Biochemist: The target is the glycine cleavage system H protein from Sedimenticola: MQLPDDRRYSPEHVWALVENNELVVGITDHAQSALGSVVSLDLPAKGQNICTSDICGTIESMKTASDLIAPLNARVVDINDSVEMDPEMINEDPYGEGWLLRLTEFDMEEYHKLLDAGSYQELIE

The starting design is an 80-residue minibinder: SSVEEIRREAEELLKLIRELMEKYPEDEEVYERIKNILQRFKEGLKSSKISPYERKKQMRFFDFVLEFIEEELEEIERRQ

Backbone model:
């Protein structure tokens, strides 16, 4: 799957897209492929503050469990209820309907320090 | 039991299932036992005193895992 160029990426395989002054966050196609069939999520609560590089959730598959690493400092304003109910969406559409969190109160300068698609592609090669 | 207890039990069960599938990848009896355990957890959820939302979420988790185990068991049976 080709990497979208409209968003930024962390080395921990989290993508972040700025949309209407919020940050939409999910895991990359690379990460979902490595996990396999996702069966369970443990996501942060609405209103919770998350800090760059901290574990803010867990994603479990039939194969393994992986930590969700916060890509930058922010506050959670929404969680994808559809994905919590049907985690397979993460495998099926990681960059679209498989989104995980919406964040606010993030710093745009820190967002621009995240990897662009080209730099992230070089990382996962 | 509480939501946290149910979630913890589900996580520990998934970990056990992964270990059993790795250790006994072709053992039909092990897969049948996993199926029975999953079905008992599903039955327990029906009588649990958790929110309807959390019950539905946990039921989908067990349904998905059970479906996965059934597919693996069918594959094992095809190879024999």
């Amino acid at each position: 799957m080709q990497l979208p160029d409209d968003r930024r990426y962390s080395p921990e395989h989290v993508w972040a897209l700025v949309e209407n002054n919020e940050l939409v966050v999910g895991i990359t196609d690379h990460a979902q492929s490595a996990l396999g069939s996702v069966v369970s999520l443990d996501l942060p609560a609405k209103g919770q503050n998350i800090c760059t590089s901290d574990i803010c959730g867990t994603i479990e598959s039939m194969k393994t469990a992986s930590d969700l690493i916060a890509p930058l400092n922010a506050r959670v304003v929404d969680i994808n209820d559809s994905v919590e109910m049907d985690p397979e969406m993460i495998n099926e559409d990681p960059y679209g309907e498989g989104w995980l969190l919406r964040l606010t109160e993030f710093d745009m300068e820190e967002y621009h320090k995240l990897l662009d698609a080209g730099s992230y592609q070089e990382l996962i090669e | 039991s509480s939501v946290e207890e149910i979630r913890r039990e589900a996580e520990e069960l998934l970990k056990l299932i992964r270990e059993l599938m790795e250790k006994y990848p072709e053992d039909e009896e092990v897969y049948e036992r996993i199926k029975n355990i999953l079905q008992r957890f599903k039955e327990g959820l029906k009588s649990s005193k958790i929110s309807p939302y959390e019950r539905k979420k946990q039921m989908r988790f067990f349904d998905f895992v059970l479906e996965f185990i059934e597919e693996e068991l069918e594959e094992i049976e095809r190879r024999q």

Where do they meet?

Structural biologist: On binder helix 1, Leu14 and Arg18 lie against the target's strand and loop from Glu60 to Thr64. On binder helix 3, Phe61, Phe64, Val65 and Phe68 cover a patch around target Val39 and Met62, while the binder's Tyr53, Lys56, Lys57 and Arg60 gather around target Met85 and its acidic neighbours. All the structures and binding changes here are computed, not measured.

Biochemist: Does R18L improve binding, or is it a liability?

Structural biologist: It's predicted to be a severe liability. Binder Arg18 forms a salt bridge with target Glu60 and hydrogen bonds to the backbone of target Ser61 and Thr64. Leucine can do neither, which may be why no reliable binding arrangement emerges. The starting design remains our template, the best so far on which each variant is built.

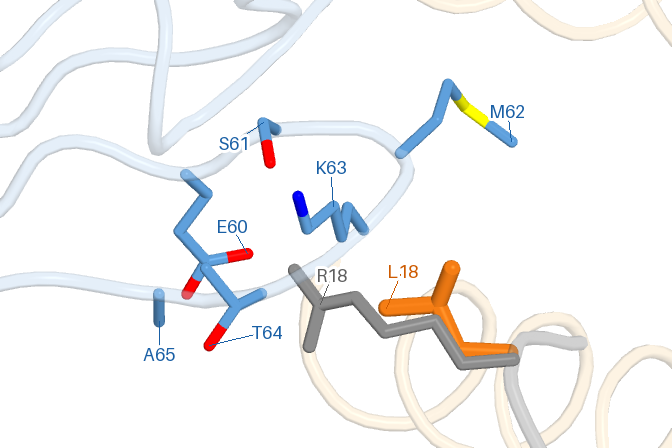
R18L is overlaid on the earlier pose, with the old side chain gray, the new one orange and target residues Glu60 through Ala65 blue. Here and below, any dashes link polar atoms that lie close in one sampled model; the text goes by what most predictions agree on, which may be fewer bonds.

Biochemist: If we swap in Y53R, does the binder hold onto the target any differently?

Structural biologist: Not really; the predicted hold is about the same. Like tyrosine, arginine at this helix 3 position touches target Met85, and it adds a salt bridge to target Asp81. Exposed charge pairs often gain little because water competes for them. The template keeps Tyr53.

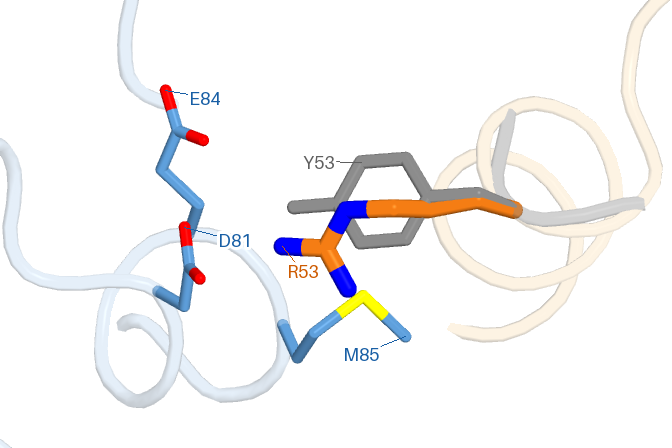
Y53R is shown beside target Asp81, Glu84 and Met85.

Biochemist: Imagine a variant differing from the template only by E9A. How would its affinity compare?

Structural biologist: Its predicted affinity is higher, so E9A joins the template. Neither glutamate nor alanine at this helix 1 position makes lasting contact with the target, and binder Arg18 loses its hydrogen bond to the target's Thr64 backbone. The contacts don't explain the gain.

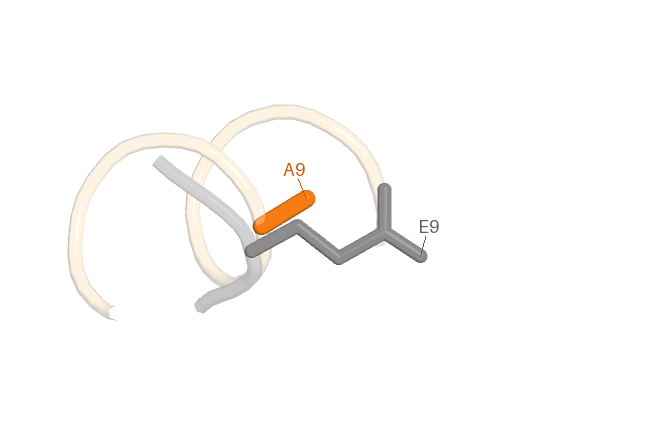
E9A is shown with no target residue close enough to draw.

Biochemist: Is K23A better, worse or the same as the template?

Structural biologist: About the same, as modelled, so Lys23 stays. This helix 1 position has no consistent target partner before or after. Binder Phe64 loses contact with target Met62, apparently at little cost.

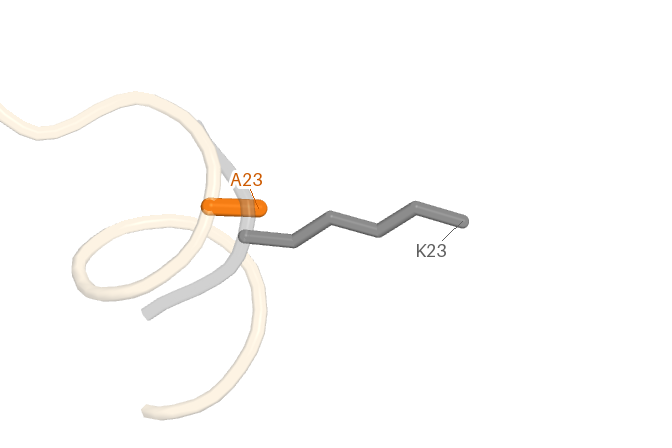
K23A appears without any target residue in drawing range.

Biochemist: Y53M: keep or toss, binding-wise?

Structural biologist: Toss; predicted binding worsens. Binder Tyr53 rests against target Met85, whereas methionine finds no stable contact. Arginine preserves that contact and is tolerated, so reaching Met85 seems to matter. Binder Arg18 regains its hydrogen bond to target Thr64 without rescuing the variant.

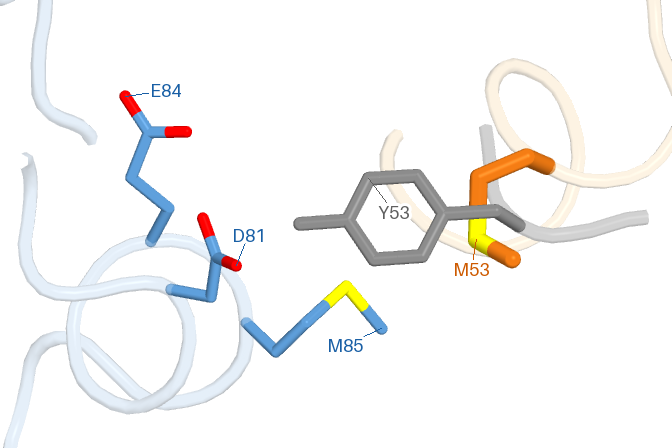
Y53M is shown with target Asp81, Glu84 and Met85.

Biochemist: Does F61M help binding, or hurt it?

Structural biologist: Neither; it's predicted to be neutral, and the template is unchanged. On helix 3, methionine keeps phenylalanine's contact with target Val39 but leaves target Ser40. Changes elsewhere may offset one another: binder Tyr53 and Lys57 gain hydrogen bonds to target Glu84 and the Leu41 backbone, respectively, while binder Arg60 loses its salt bridge to target Asp86.

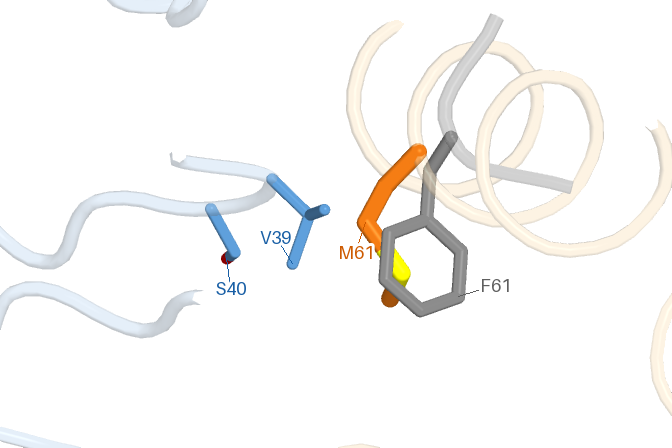
F61M is shown next to target Val39 and Ser40.

Biochemist: With K56F swapped in, does the binder's hold change?

Structural biologist: Yes, it's predicted to loosen, so Lys56 stays. Both side chains reach target Met85 from helix 3, but the ring may unsettle its neighbours. Binder Arg60 stops leaning on Met85, and binder Phe64 trades target Ser37 and Met62 for Pro87. Removing a positive charge near an acidic surface could also contribute.

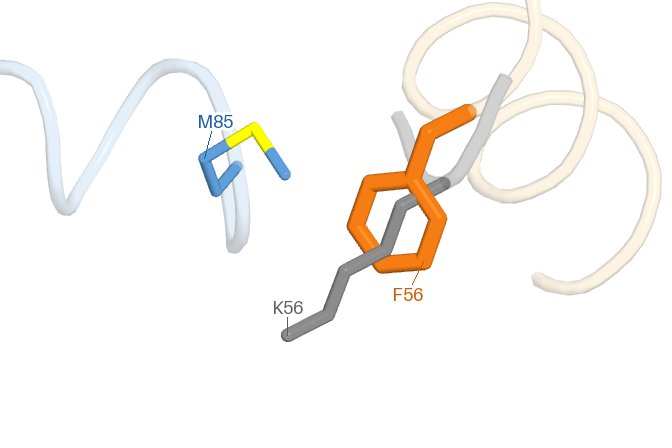
K56F is shown beside target Met85.

Biochemist: Suppose the only mutation is R60K. How would affinity compare?

Structural biologist: Computed affinity is roughly unchanged. Lysine on helix 3 still touches target Met85, but lacks arginine's hydrogen bond to that residue's backbone and its salt bridge with target Asp86. Those links seem dispensable here, at least while the positive charge remains. The template retains Arg60.

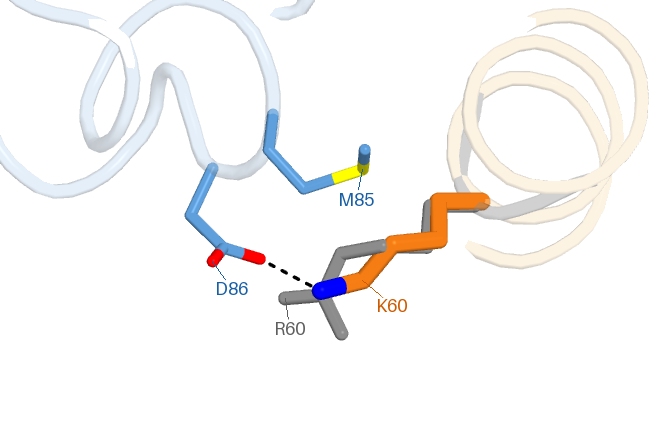
R60K is shown with target Met85 and Asp86.

Biochemist: Is Y53R/F61M/F64L/V65M better, worse or the same for binding?

Structural biologist: Far better in the prediction, and all four helix 3 mutations enter the template. Binder Arg53 pairs with target Asp81 and Glu84 while still touching Met85, and binder Met61 preserves the contacts with target Val39 and Ser40. Binder Leu64 keeps target Val39 and Glu88, gives up Ser37 and Met62, and gains Pro87. Binder Met65 spans target Val39 and Met62, where valine reaches only Met62.

Elsewhere, binder Met21 meets target Met62, and binder Arg60 gains a salt bridge to target Glu88. Flexible nonpolar side chains may fit this patch better as a set. Y53R and F61M are each neutral in earlier variants and the others aren't tried alone, so no single mutation earns the credit.

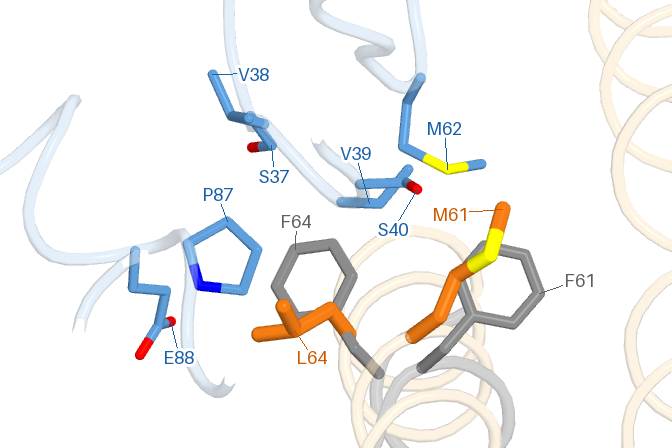
F64L and F61M are shown with target residues including Val39, Ser40, Met62, Pro87 and Glu88.

Biochemist: I17M: keep or toss?

Structural biologist: Toss; modelled binding weakens. Either side chain on helix 1 only grazes target Met62, but with methionine there, binder Met21 and Ile69 both lose contact with Met62. Isoleucine may help by holding those residues in position.

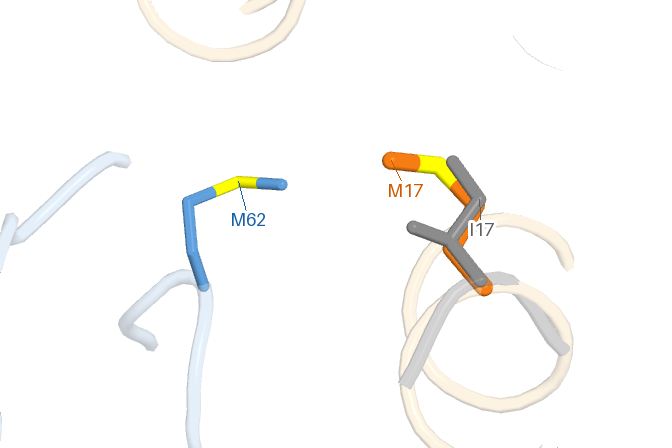
I17M is shown near target Met62.

Biochemist: Is R18K/R53A/M61L/F68D an improvement or a liability?

Structural biologist: A major predicted liability, so the template stands. The variant can't be placed on the target with confidence, leaving its contacts unknown. Lysine may not reproduce binder Arg18's hydrogen bonds to the target backbone, binder Ala53 cannot form salt bridges, and binder Asp68 puts a charge where phenylalanine covers target Met62. Any of these, or M61L, could contribute.

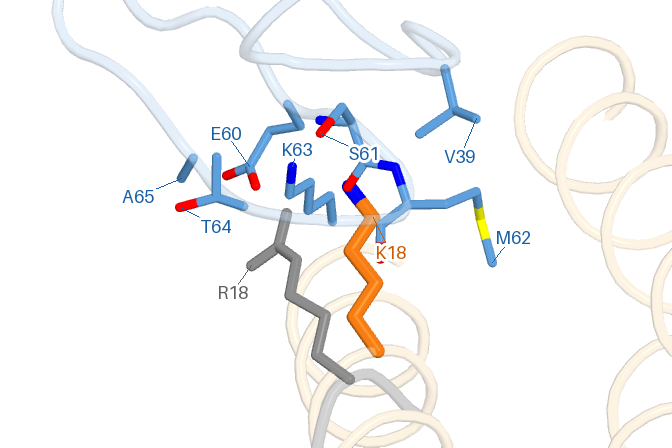
R18K is overlaid on the earlier pose, with target Val39 and Glu60 through Ala65.

Biochemist: If we swap in E11L, does the binder hold on any differently?

Structural biologist: Yes, it's expected to hold on better, and E11L joins the template. On helix 1, binder Glu11 sits close to target Glu60, negative beside negative. Leucine instead lies against that glutamate. Relieved repulsion and added packing plausibly explain the gain, even though binder Lys57 loses its salt bridge to target Glu84 and binder Leu64 leaves target Pro87.

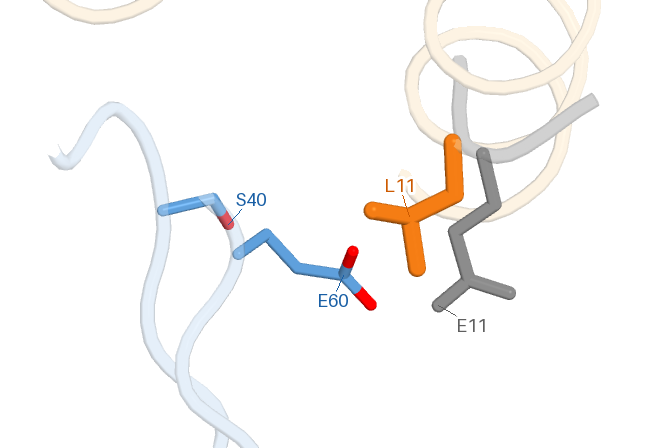
E11L is shown with target Ser40 and Glu60.

Biochemist: Picture the template with K56L/R60A/L64M/E67R. Where would its affinity fall?

Structural biologist: Lower, by prediction, so these helix 3 mutations are dropped. Binder Arg67 turns a repulsion with target Glu88 into a salt bridge, and binder Met64 adds contact with target Pro87. However, binder Leu56 and Ala60 only brush target Met85, and Arg60's salt bridges to target Asp86 and Glu88 disappear. The losses may outweigh the gains, though the individual effects can't be separated.

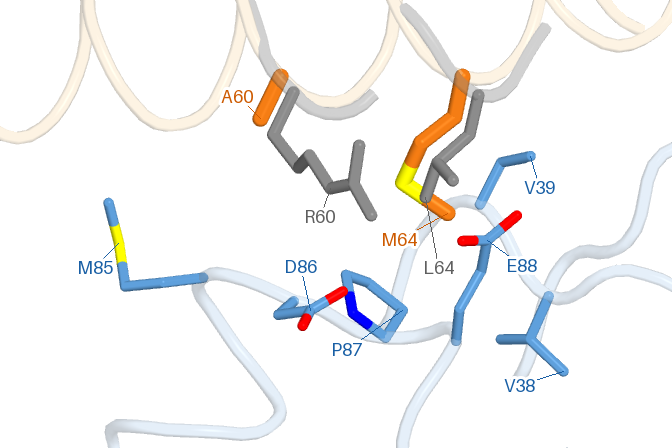
L64M and R60A are shown with target Val38, Val39 and Met85 through Glu88.

Biochemist: Does E22Q come out better, worse or the same?

Structural biologist: Much the same in predicted binding. Neither glutamate nor glutamine at this helix 1 position steadily engages the target, so the charge seems unimportant. Glu22 stays.

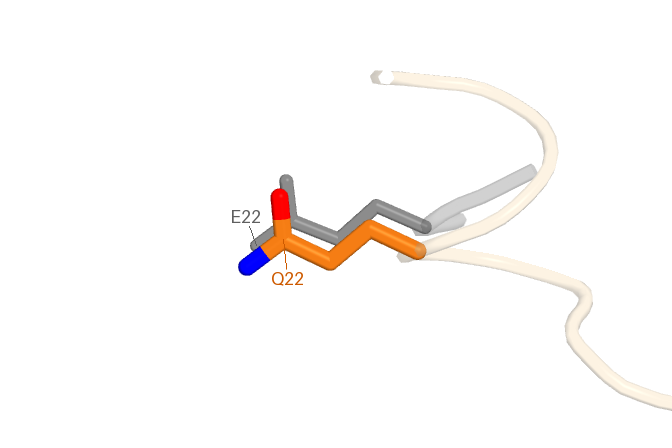
E22Q is shown with no target residue near enough to include.

Biochemist: F68Y: keep or toss, for binding?

Structural biologist: Either; computed binding is essentially unaffected, and the template keeps Phe68. Both rings reach from helix 3 to target Met62, and the added hydroxyl brings no apparent benefit.

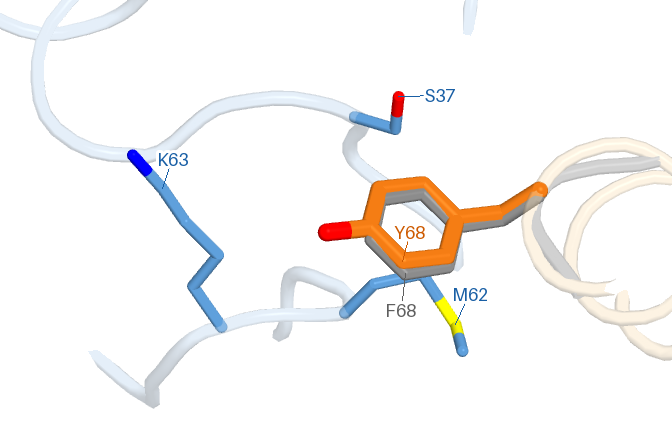
F68Y is shown beside target Ser37, Met62 and Lys63.

Biochemist: Does E22Q/N36D/Q58L/M65A strengthen binding, or weaken it?

Structural biologist: It's predicted to weaken it, and the template stays. Binder positions 22, 36 and 58, on helices 1, 2 and 3, have no persistent target contact in either form. Binder Ala65 still touches target Met62 but loses methionine's reach to target Val39. That makes M65A the likeliest cause, although N36D and Q58L aren't ruled out.

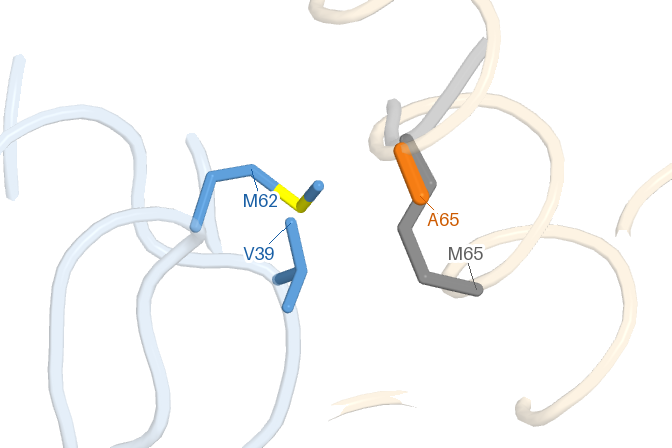
M65A is shown with target Val39 and Met62.

Biochemist: With L11F/K56R/K57R/M61D swapped in, is the hold any different?

Structural biologist: Yes, the predicted hold is far weaker, and the variant is set aside with no trustworthy bound structure. Binder Asp61 would bring a charge to where methionine meets target Val39 and Ser40, which is probably costly. But binder Phe11 also adds bulk near target Glu60, and the arginines replace lysines lying against target Met85, so the cause is uncertain.

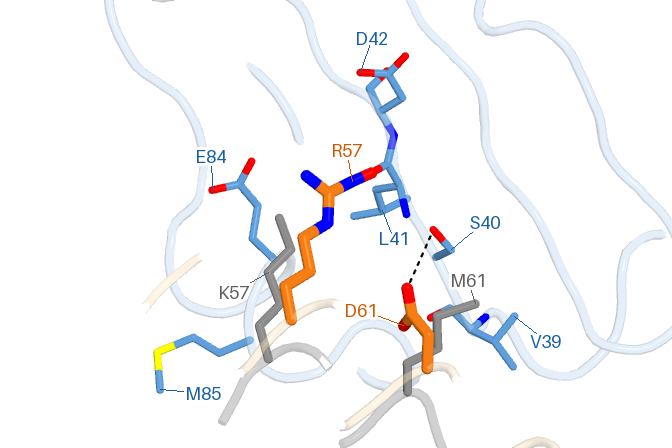
K57R and M61D are shown with target Val39 through Asp42, Glu84 and Met85.

Biochemist: Which design is best overall?

Structural biologist: The one carrying E9A/E11L/Y53R/F61M/F64L/V65M is predicted to bind far better than the start, with a confidently modelled interface. Its sequence is: SSVEEIRRAALELLKLIRELMEKYPEDEEVYERIKNILQRFKEGLKSSKISPRERKKQMRMFDLMLEFIEEELEEIERRQ

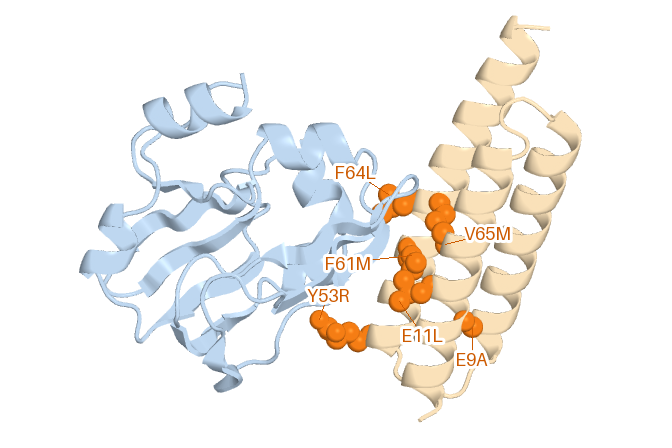
The whole final complex shows the target in pale blue and the binder in pale orange, with side chains that differ from the start as orange spheres.

Biochemist: What does this target want from a binder?

Structural biologist: The predictions favor nonpolar cover over target Val39 and Met62. Binder Met61, Leu64 and Met65 supply it together, joined at Met62 by binder Leu14, Met21, Ile69 and an aromatic ring at position 68. Near target Glu60, they favor arginine at binder position 18, reaching both the acid and the nearby backbone, and leucine over glutamate at position 11.

Around target Met85 and its acidic neighbours, the favored design has long, positive side chains at binder positions 53, 56, 57 and 60, though an extra salt bridge alone is no assurance of a gain.

The predictions argue against leucine at binder position 18, methionine at 17 or 53, and phenylalanine at 56. Less certainly, because those mutations come in groups, they also discourage trimming positions 60 or 65 to alanine and placing aspartate at 61 or 68, against the target's nonpolar patch.